A helical protein surface that mixes hydrophobic side chains with amides and charges poses a double problem: a binder must cover the nonpolar groups without stranding the polar ones away from water. Here that surface belongs to an RNA polymerase sigma-70 region 4 domain-containing protein from Eubacterium, and its partner is a 68-residue minibinder. All structures and binding effects below come from computation, not measurement.

Target sequence: MDTKKMFEEYWNNKAKIVLCENLIENRKMDMLPSMTQTLSHAPKGKGNESGVERSVIDRMEDDLIISYTNTMEKAKASITAVDKLLKVLNPKARGIVEERYIEKGTVEEIAEKFDLSVSTVNRTIKNTFETLDRISQYIV

Starting binder: MSESMEDLFEAARRKLQELPPEQREAYAEGFLEELERVADNPEETEEERRERMAELRSGRFRSRRRAA

Computed backbone of the complex, before any changes:
């Protein structure tokens, strides 16, 4: 498993979740007027009709909704994996990796914050991901 | 930095609600591409980052599939 890539993609995966959630909901709402017209030939006079129409749409196999859902679920799994991998790191390694990949600090800023050399920060990051790549299958 | 990312996500959510249906997928794709480009630029100046964040917030980035 390429754990460094998973960390590099963390914010893009968070963005995918937000975007896909909204695309799915917007697609369902866009389909409601057409579904309502197709499902009913009589004037509407009964309450809770949007609840029935929403239930039908939720069970549909719309190609866009399926695609967005698959993308969103993959993004959620990757984010969960990053969170699990962070939890197994010792506090110093976790802090350095979080600062580099989640908070997007430069290596120089991290070196100053943790009172380390740039060389030590880079080596710590490299060694951390080498370890995570080896053990990730037992954690994720 | 985490808080500024959440602000960007809120702006994207609002933009998707405002866009016509036919433009939403292109917007989402462009947002992800611009966000990824930022992640790959470690030499970005603070001013460049500020401008890029403003572009992301406003939605003024280009779609790859748009003809000039």
């Amino acid at each position: 498993m390429d754990t460094k890539k998973m960390f590099e993609e963390y914010w893009n995966n968070k963005a995918k979740i937000v975007l896909c959630e909204n695309l799915i909901e917007n697609r369902k709402m866009d389909m409601l007027p057409s579904m309502t017209q197709t499902l009913s030939h009589a004037p509407k006079g009964k309450g809770n009709e949007s609840g029935v129409e929403r239930s039908v749409i939720d069970r549909m196999e719309d190609d866009l909704i399926i695609s967005y859902t698959n993308t969103m679920e993959k993004a959620k799994a990757s984010i969960t994996a990053v969170d699990k991998l962070l939890k197994v790191l010792n506090p110093k390694a976790r802090g350095i990796v979080e600062e580099r990949y989640i908070e997007k600090g430069t290596v120089e800023e991290i070196a100053e914050k943790f009172d380390l050399s740039v060389s030590t920060v880079n080596r710590t990051i490299k060694n951390t991901f080498e370890t995570l790549d080896r053990i990730s299958q037992y954690i994720v | 930095m985490s808080e500024s990312m959440e602000d960007l996500f809120e702006a994207a959510r609002r933009k998707l609600q405002e866009l016509p249906p036919e433009q939403r997928e292109a917007y989402a794709e462009g947002f992800l591409e611009e966000l990824e480009r930022v992640a790959d630029n470690p030499e970005e100046t603070e001013e460049e980052r500020r401008e890029r964040m403003a572009e992301l917030r406003s939605g003024r980035f280009r779609s790859r599939r748009r003809a000039a």

Each trial modifies the parent sequence, the best design so far. Replaced residues are the binder's, and those they contact are the target's.

The first trial puts lysine in place of Glu25, serine in place of Leu32 and leucine in place of Glu36, all in helix 2. Leu32 lies against target Ala15, Lys16 and Leu19 and makes a backbone hydrogen bond with Asn12; both glutamates are peripheral. If these replacements are made, binding is likely to be far poorer. No reliable pose emerges, perhaps because small, polar serine cannot cover that nonpolar patch.

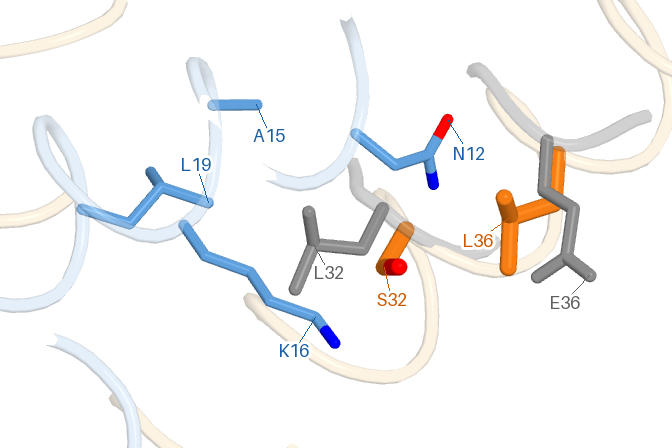
Serine in place of Leu32 and leucine in place of Glu36 (old side chains gray, new orange), with target Asn12, Ala15, Lys16 and Leu19 (blue). Dashes in these pictures mark polar contacts in a single prediction; only those that persist from model to model count as bonds in the text.

The second trial places proline at Ser2 and Ala12, arginine at Leu32 and phenylalanine at Leu35. Ser2 hydrogen-bonds to target Glu103, Ala12 grazes Leu19, and both leucines meet Asn12. Predicted target engagement is greatly reduced. The binder finds no dependable position; proline may disturb helix 1, and arginine brings charge to a hydrophobic contact.

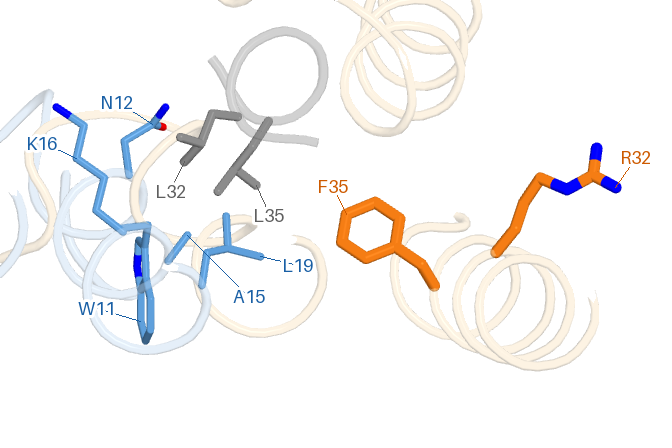
Phenylalanine in place of Leu35 and arginine in place of Leu32, with target Trp11, Asn12 and Leu19.

The third trial introduces glycine at Arg13, proline at Ala28, tyrosine at Phe31 and isoleucine at Leu32. Arg13 contacts target Asn22, and the others border Leu19. This form is expected to grip far less tightly. Its placement is uncertain, plausibly because glycine and proline destabilize the contacting helices.

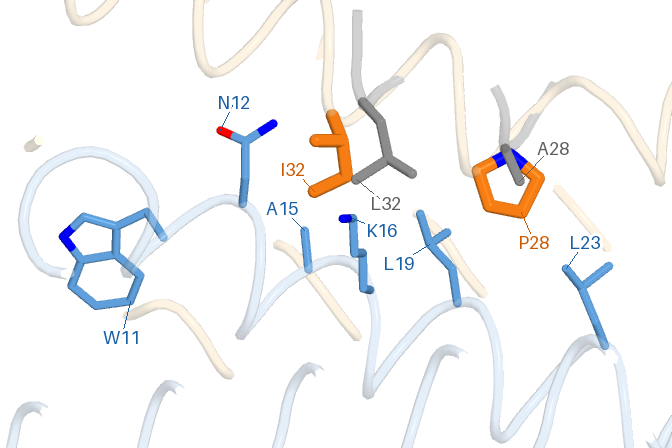
Isoleucine in place of Leu32 and proline in place of Ala28, with target Ala15 and Leu19.

The fourth trial has phenylalanine in place of Leu32 and tyrosine in place of Leu35, both beside target Asn12. With these replacements, binding is likely to be much poorer. No convincing complex forms, suggesting that at least one ring is too bulky here.

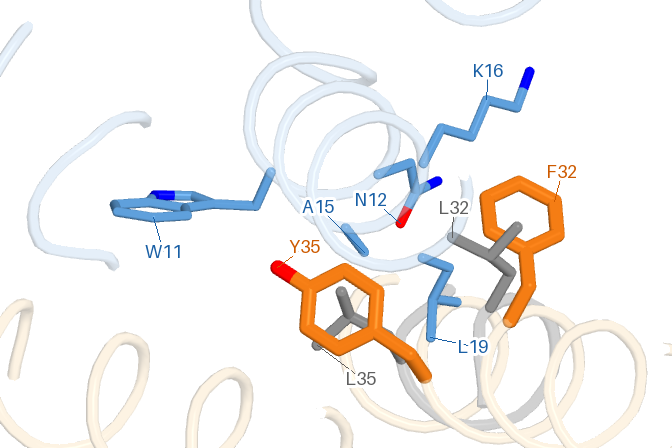
Phenylalanine in place of Leu32 and tyrosine in place of Leu35, with target Asn12 and Ala15.

The fifth trial puts leucine in place of both Phe9 and Arg13 in helix 1. Phe9 rests against target Trp11, Lys14, Ala15 and Val18, and Arg13 against Asn22. Computed engagement falls sharply. Without a trustworthy pose, the effects of losing the ring and the long charged side chain cannot be separated.

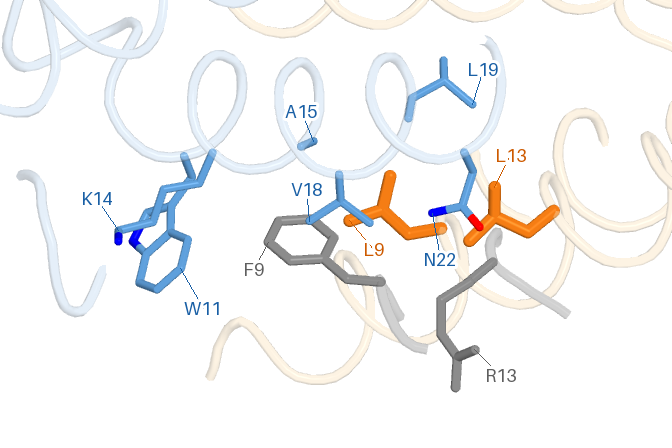
Leucine in place of Phe9 and Arg13, with target Trp11, Val18 and Asn22.

The sixth trial places valine at Leu8 and Ala28, phenylalanine at Tyr27 and proline at Arg37. Only Ala28 steadily touches the target, at Leu19. This form is predicted to grip less tightly. Binder Val28 and Leu16 reach target Leu23, and binder Glu25 hydrogen-bonds to Tyr68, but binder Leu32 loses Ala15 and Leu19. That loss may outweigh the gains.

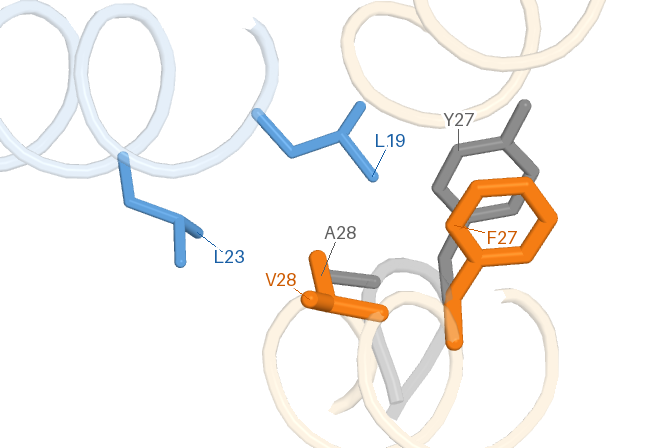
Valine in place of Ala28 and phenylalanine in place of Tyr27, with target Leu19 and Leu23.

The seventh trial has histidine in place of Leu32, over target Ala15 and Leu19, and serine in place of Glu36, which skims Asn12. If both are introduced, binding is likely to be far poorer. No clear pose results; the polar imidazole probably substitutes badly for leucine.

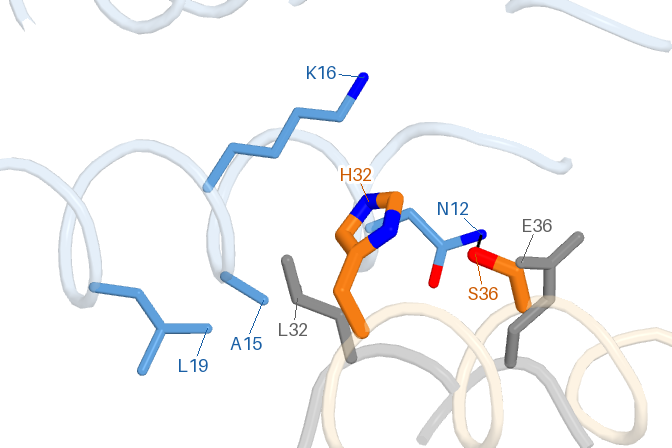
Histidine in place of Leu32 and serine in place of Glu36, with target Asn12 and Leu19.

The eighth trial introduces isoleucine at Arg13, tyrosine at Leu16, glutamate at Arg24 and aspartate at Phe31. Arg13 meets target Asn22, Leu16 and Phe31 border Leu19, and Arg24 forms a salt bridge with Asp30. Modelled engagement is greatly reduced. The pose is unresolved; repulsion from Asp30, or bulk and charge beside Leu19, could contribute.

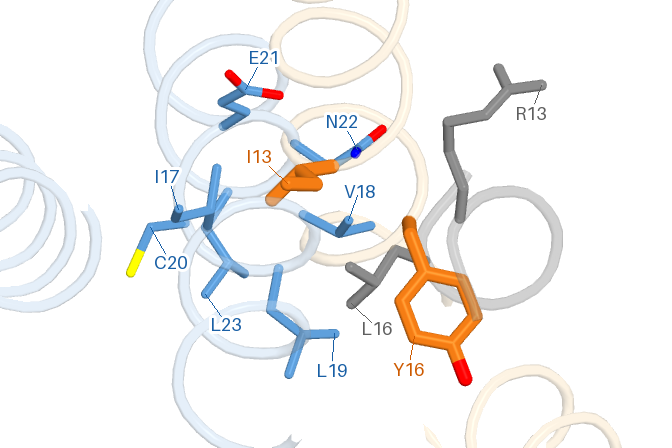
Tyrosine in place of Leu16 and isoleucine in place of Arg13, with target Leu19 and Asn22.

The ninth trial puts threonine in place of Ser4 and aspartate in place of Glu33, neither in steady contact with the target. This form is predicted to grip more tightly and becomes the parent sequence. Neither new residue makes a lasting contact, so the interface does not explain the gain.

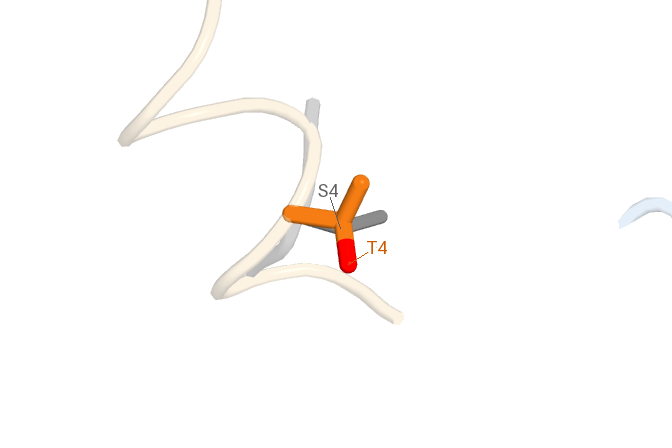
Threonine in place of Ser4, with no target residue close enough to show.

The tenth trial has valine in place of Phe31, which brushes target Ala15 and Leu19, and glutamine in place of Glu36, near Asn12. With this pair, binding is likely to be far poorer. No reliable complex appears; the ring may support the interface or the fold more than its light contacts imply.

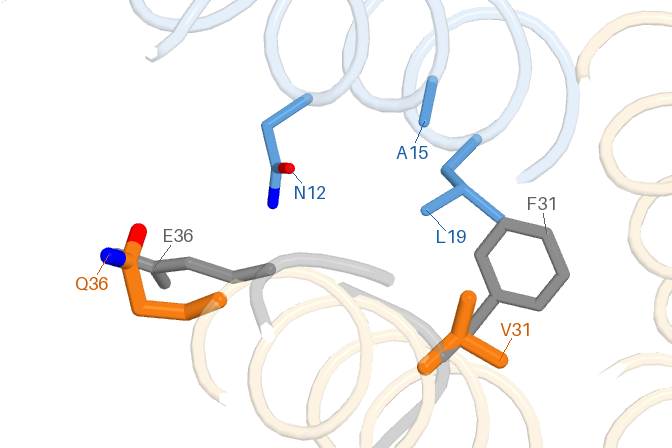
Glutamine in place of Glu36 and valine in place of Phe31, with target Asn12, Ala15 and Leu19.

The eleventh trial puts alanine in place of Met5, which lies on target Trp11, and methionine in place of Leu16, on Leu19. Predicted engagement drops steeply. The binder lacks a settled position, possibly because hydrophobic packing suffers at both ends of helix 1.

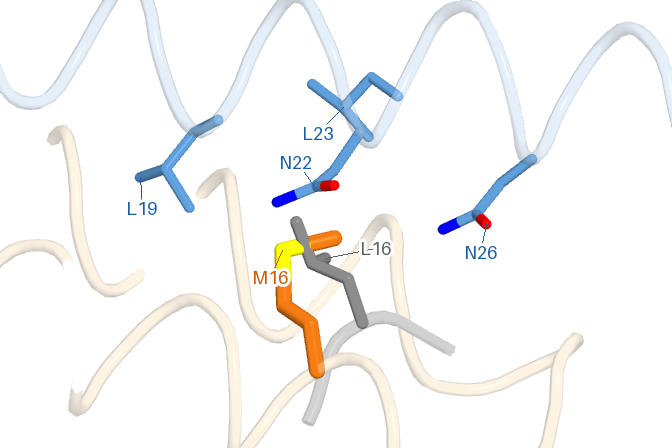
Methionine in place of Leu16, with target Leu19, Asn22 and Leu23.

The twelfth trial places alanine at Gln17, glutamine at Glu36 and proline at Glu43. Gln17 grazes target Asn22 and Asn26, Glu36 grazes Asn12, and Glu43 occupies a loop without steady contacts. This form is expected to grip more tightly and is carried forward. Gln36 lightly touches target Glu9 and Asn12, and binder Ser2 gains a backbone hydrogen bond to Glu103. Removing negative charge near Glu9 may help, as may a stiffer loop. Glutamine's acceptance here also implicates Val31 in the tenth trial.

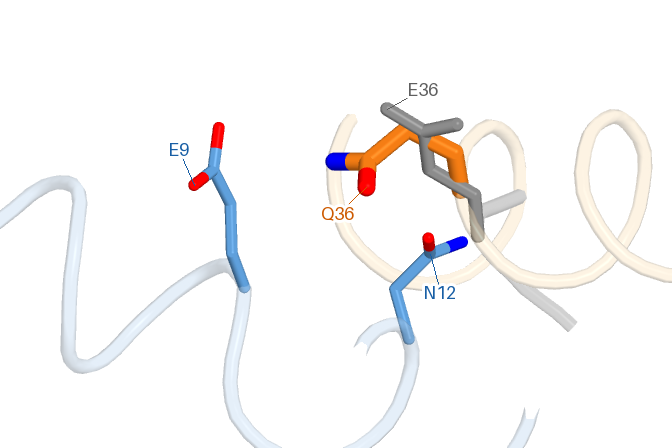
Glutamine in place of Glu36, with target Glu9 and Asn12.

The thirteenth trial introduces lysine at Met1, glycine at Glu25, valine at Ala28 and tyrosine at Leu32. Met1 contacts target Glu103 and Lys104, Glu25 skims Leu23 and Tyr68, and the other two cover Leu19. If all four are made, binding is likely to be much poorer. No credible pose remains, perhaps because larger residues crowd Leu19 while glycine loosens helix 2.

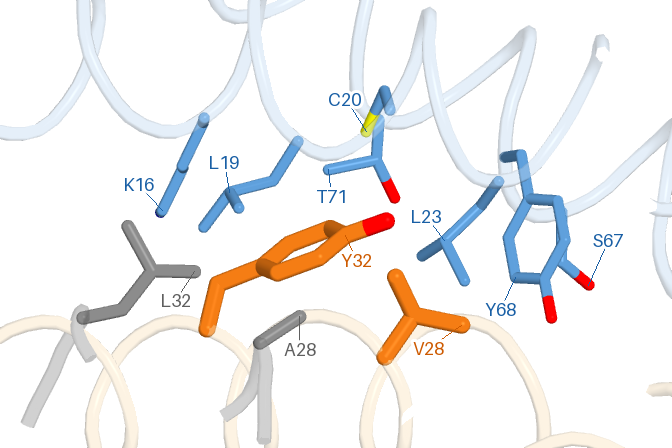
Tyrosine in place of Leu32 and valine in place of Ala28, with target Lys16, Leu19 and Leu23.

The fourteenth trial places leucine at Phe9, isoleucine at Val38, proline at Glu46 and arginine at Glu51. Only Phe9 has steady contacts, with target Trp11, Lys14, Ala15 and Val18. Computed engagement improves, and this becomes the parent sequence. Leu9 keeps all but Val18, Pro46 brushes Thr106 and Glu109, and binder Met5, Glu6 and Leu16 gain Lys104, Trp11 and Leu23, respectively. A closer fit of helix 1 may be responsible. The ring appears dispensable, which casts suspicion on the loss of Arg13 in the fifth trial.

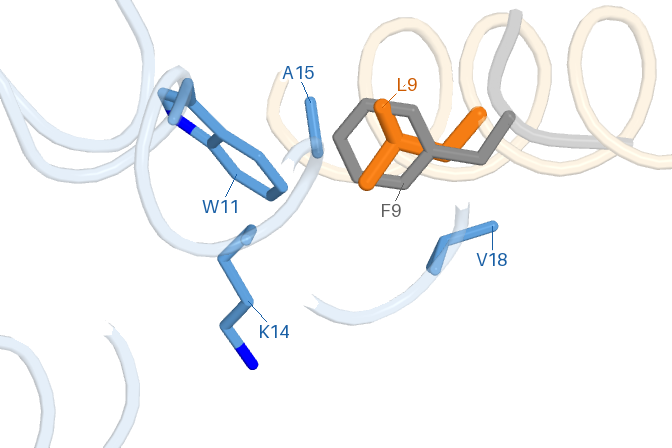
Leucine in place of Phe9, with target Trp11, Lys14, Ala15 and Val18.

The fifteenth trial has alanine in place of Leu8 and Leu16, and glutamate in place of Gln36. Leu8 lacks steady contacts, Leu16 covers target Leu19, Asn22 and Leu23, and Gln36 skims Glu9 and Asn12. This form is predicted to grip far less tightly. Its pose is undefined; alanine is probably too short to span the target leucines, and glutamate may repel Glu9.

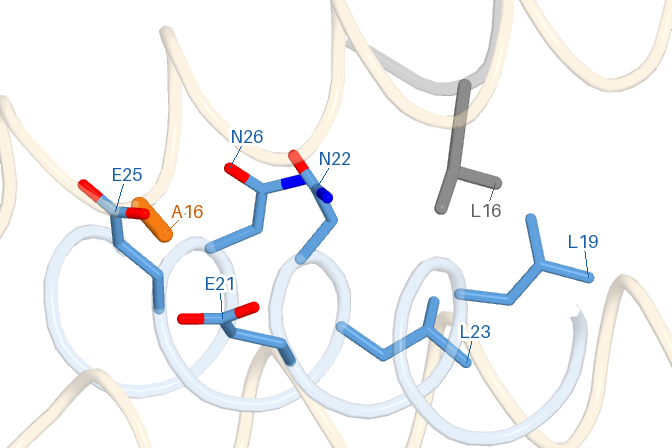
Alanine in place of Leu16, with target Leu19, Asn22 and Leu23.

The sixteenth trial repeats alanine at Leu16 and glutamate at Gln36, adding isoleucine at Met5 and phenylalanine at Tyr27. Met5 lies against target Trp11 and Lys104, whereas Tyr27 has no steady partner. With these replacements, binding is likely to be far poorer. The binder adopts another pose, with Phe27 on target Tyr138 and the other three disengaged, suggesting that its original anchors have given way.

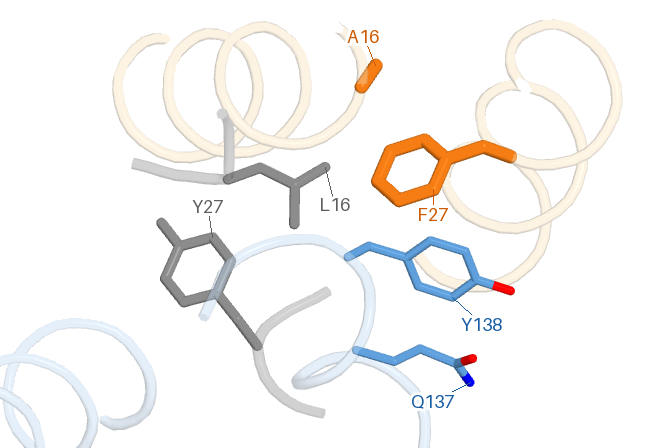
Alanine in place of Leu16 and phenylalanine in place of Tyr27, with target Gln137 and Tyr138.

The best design, predicted to bind far better than the start, combines the replacements of the ninth, twelfth and fourteenth trials: MSETMEDLLEAARRKLAELPPEQREAYAEGFLDELQRIADNPPETPEERRRRMAELRSGRFRSRRRAA

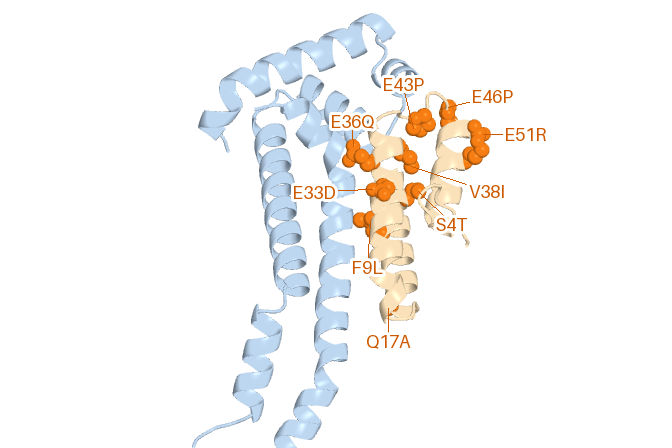
The final complex, with the target pale blue, the binder pale orange and side chains that differ from the start as orange spheres.

The predictions favor a closely fitted hydrophobic face over target Trp11, Ala15, Leu19 and Leu23. On the binder, this means methionine at position 5, leucines at 9, 16, 32 and 35, a small alanine at 28 and phenylalanine at 31. Polar contacts secure the edge: binder Met1 and Ser2 hydrogen-bond to target Glu103, and binder Arg49 pairs with Glu109 and the Lys104 backbone. The favored designs also keep arginines at 13 and 24, and the best has neutral glutamine at 36.

The predictions disfavor shortening binder Met5, Leu16 or Phe31, placing proline or glycine within the two main contacting helices, and above all replacing Leu32, where polar, charged, aromatic and branched alternatives all accompany large losses. Because every trial combines replacements, each of these preferences remains an inference.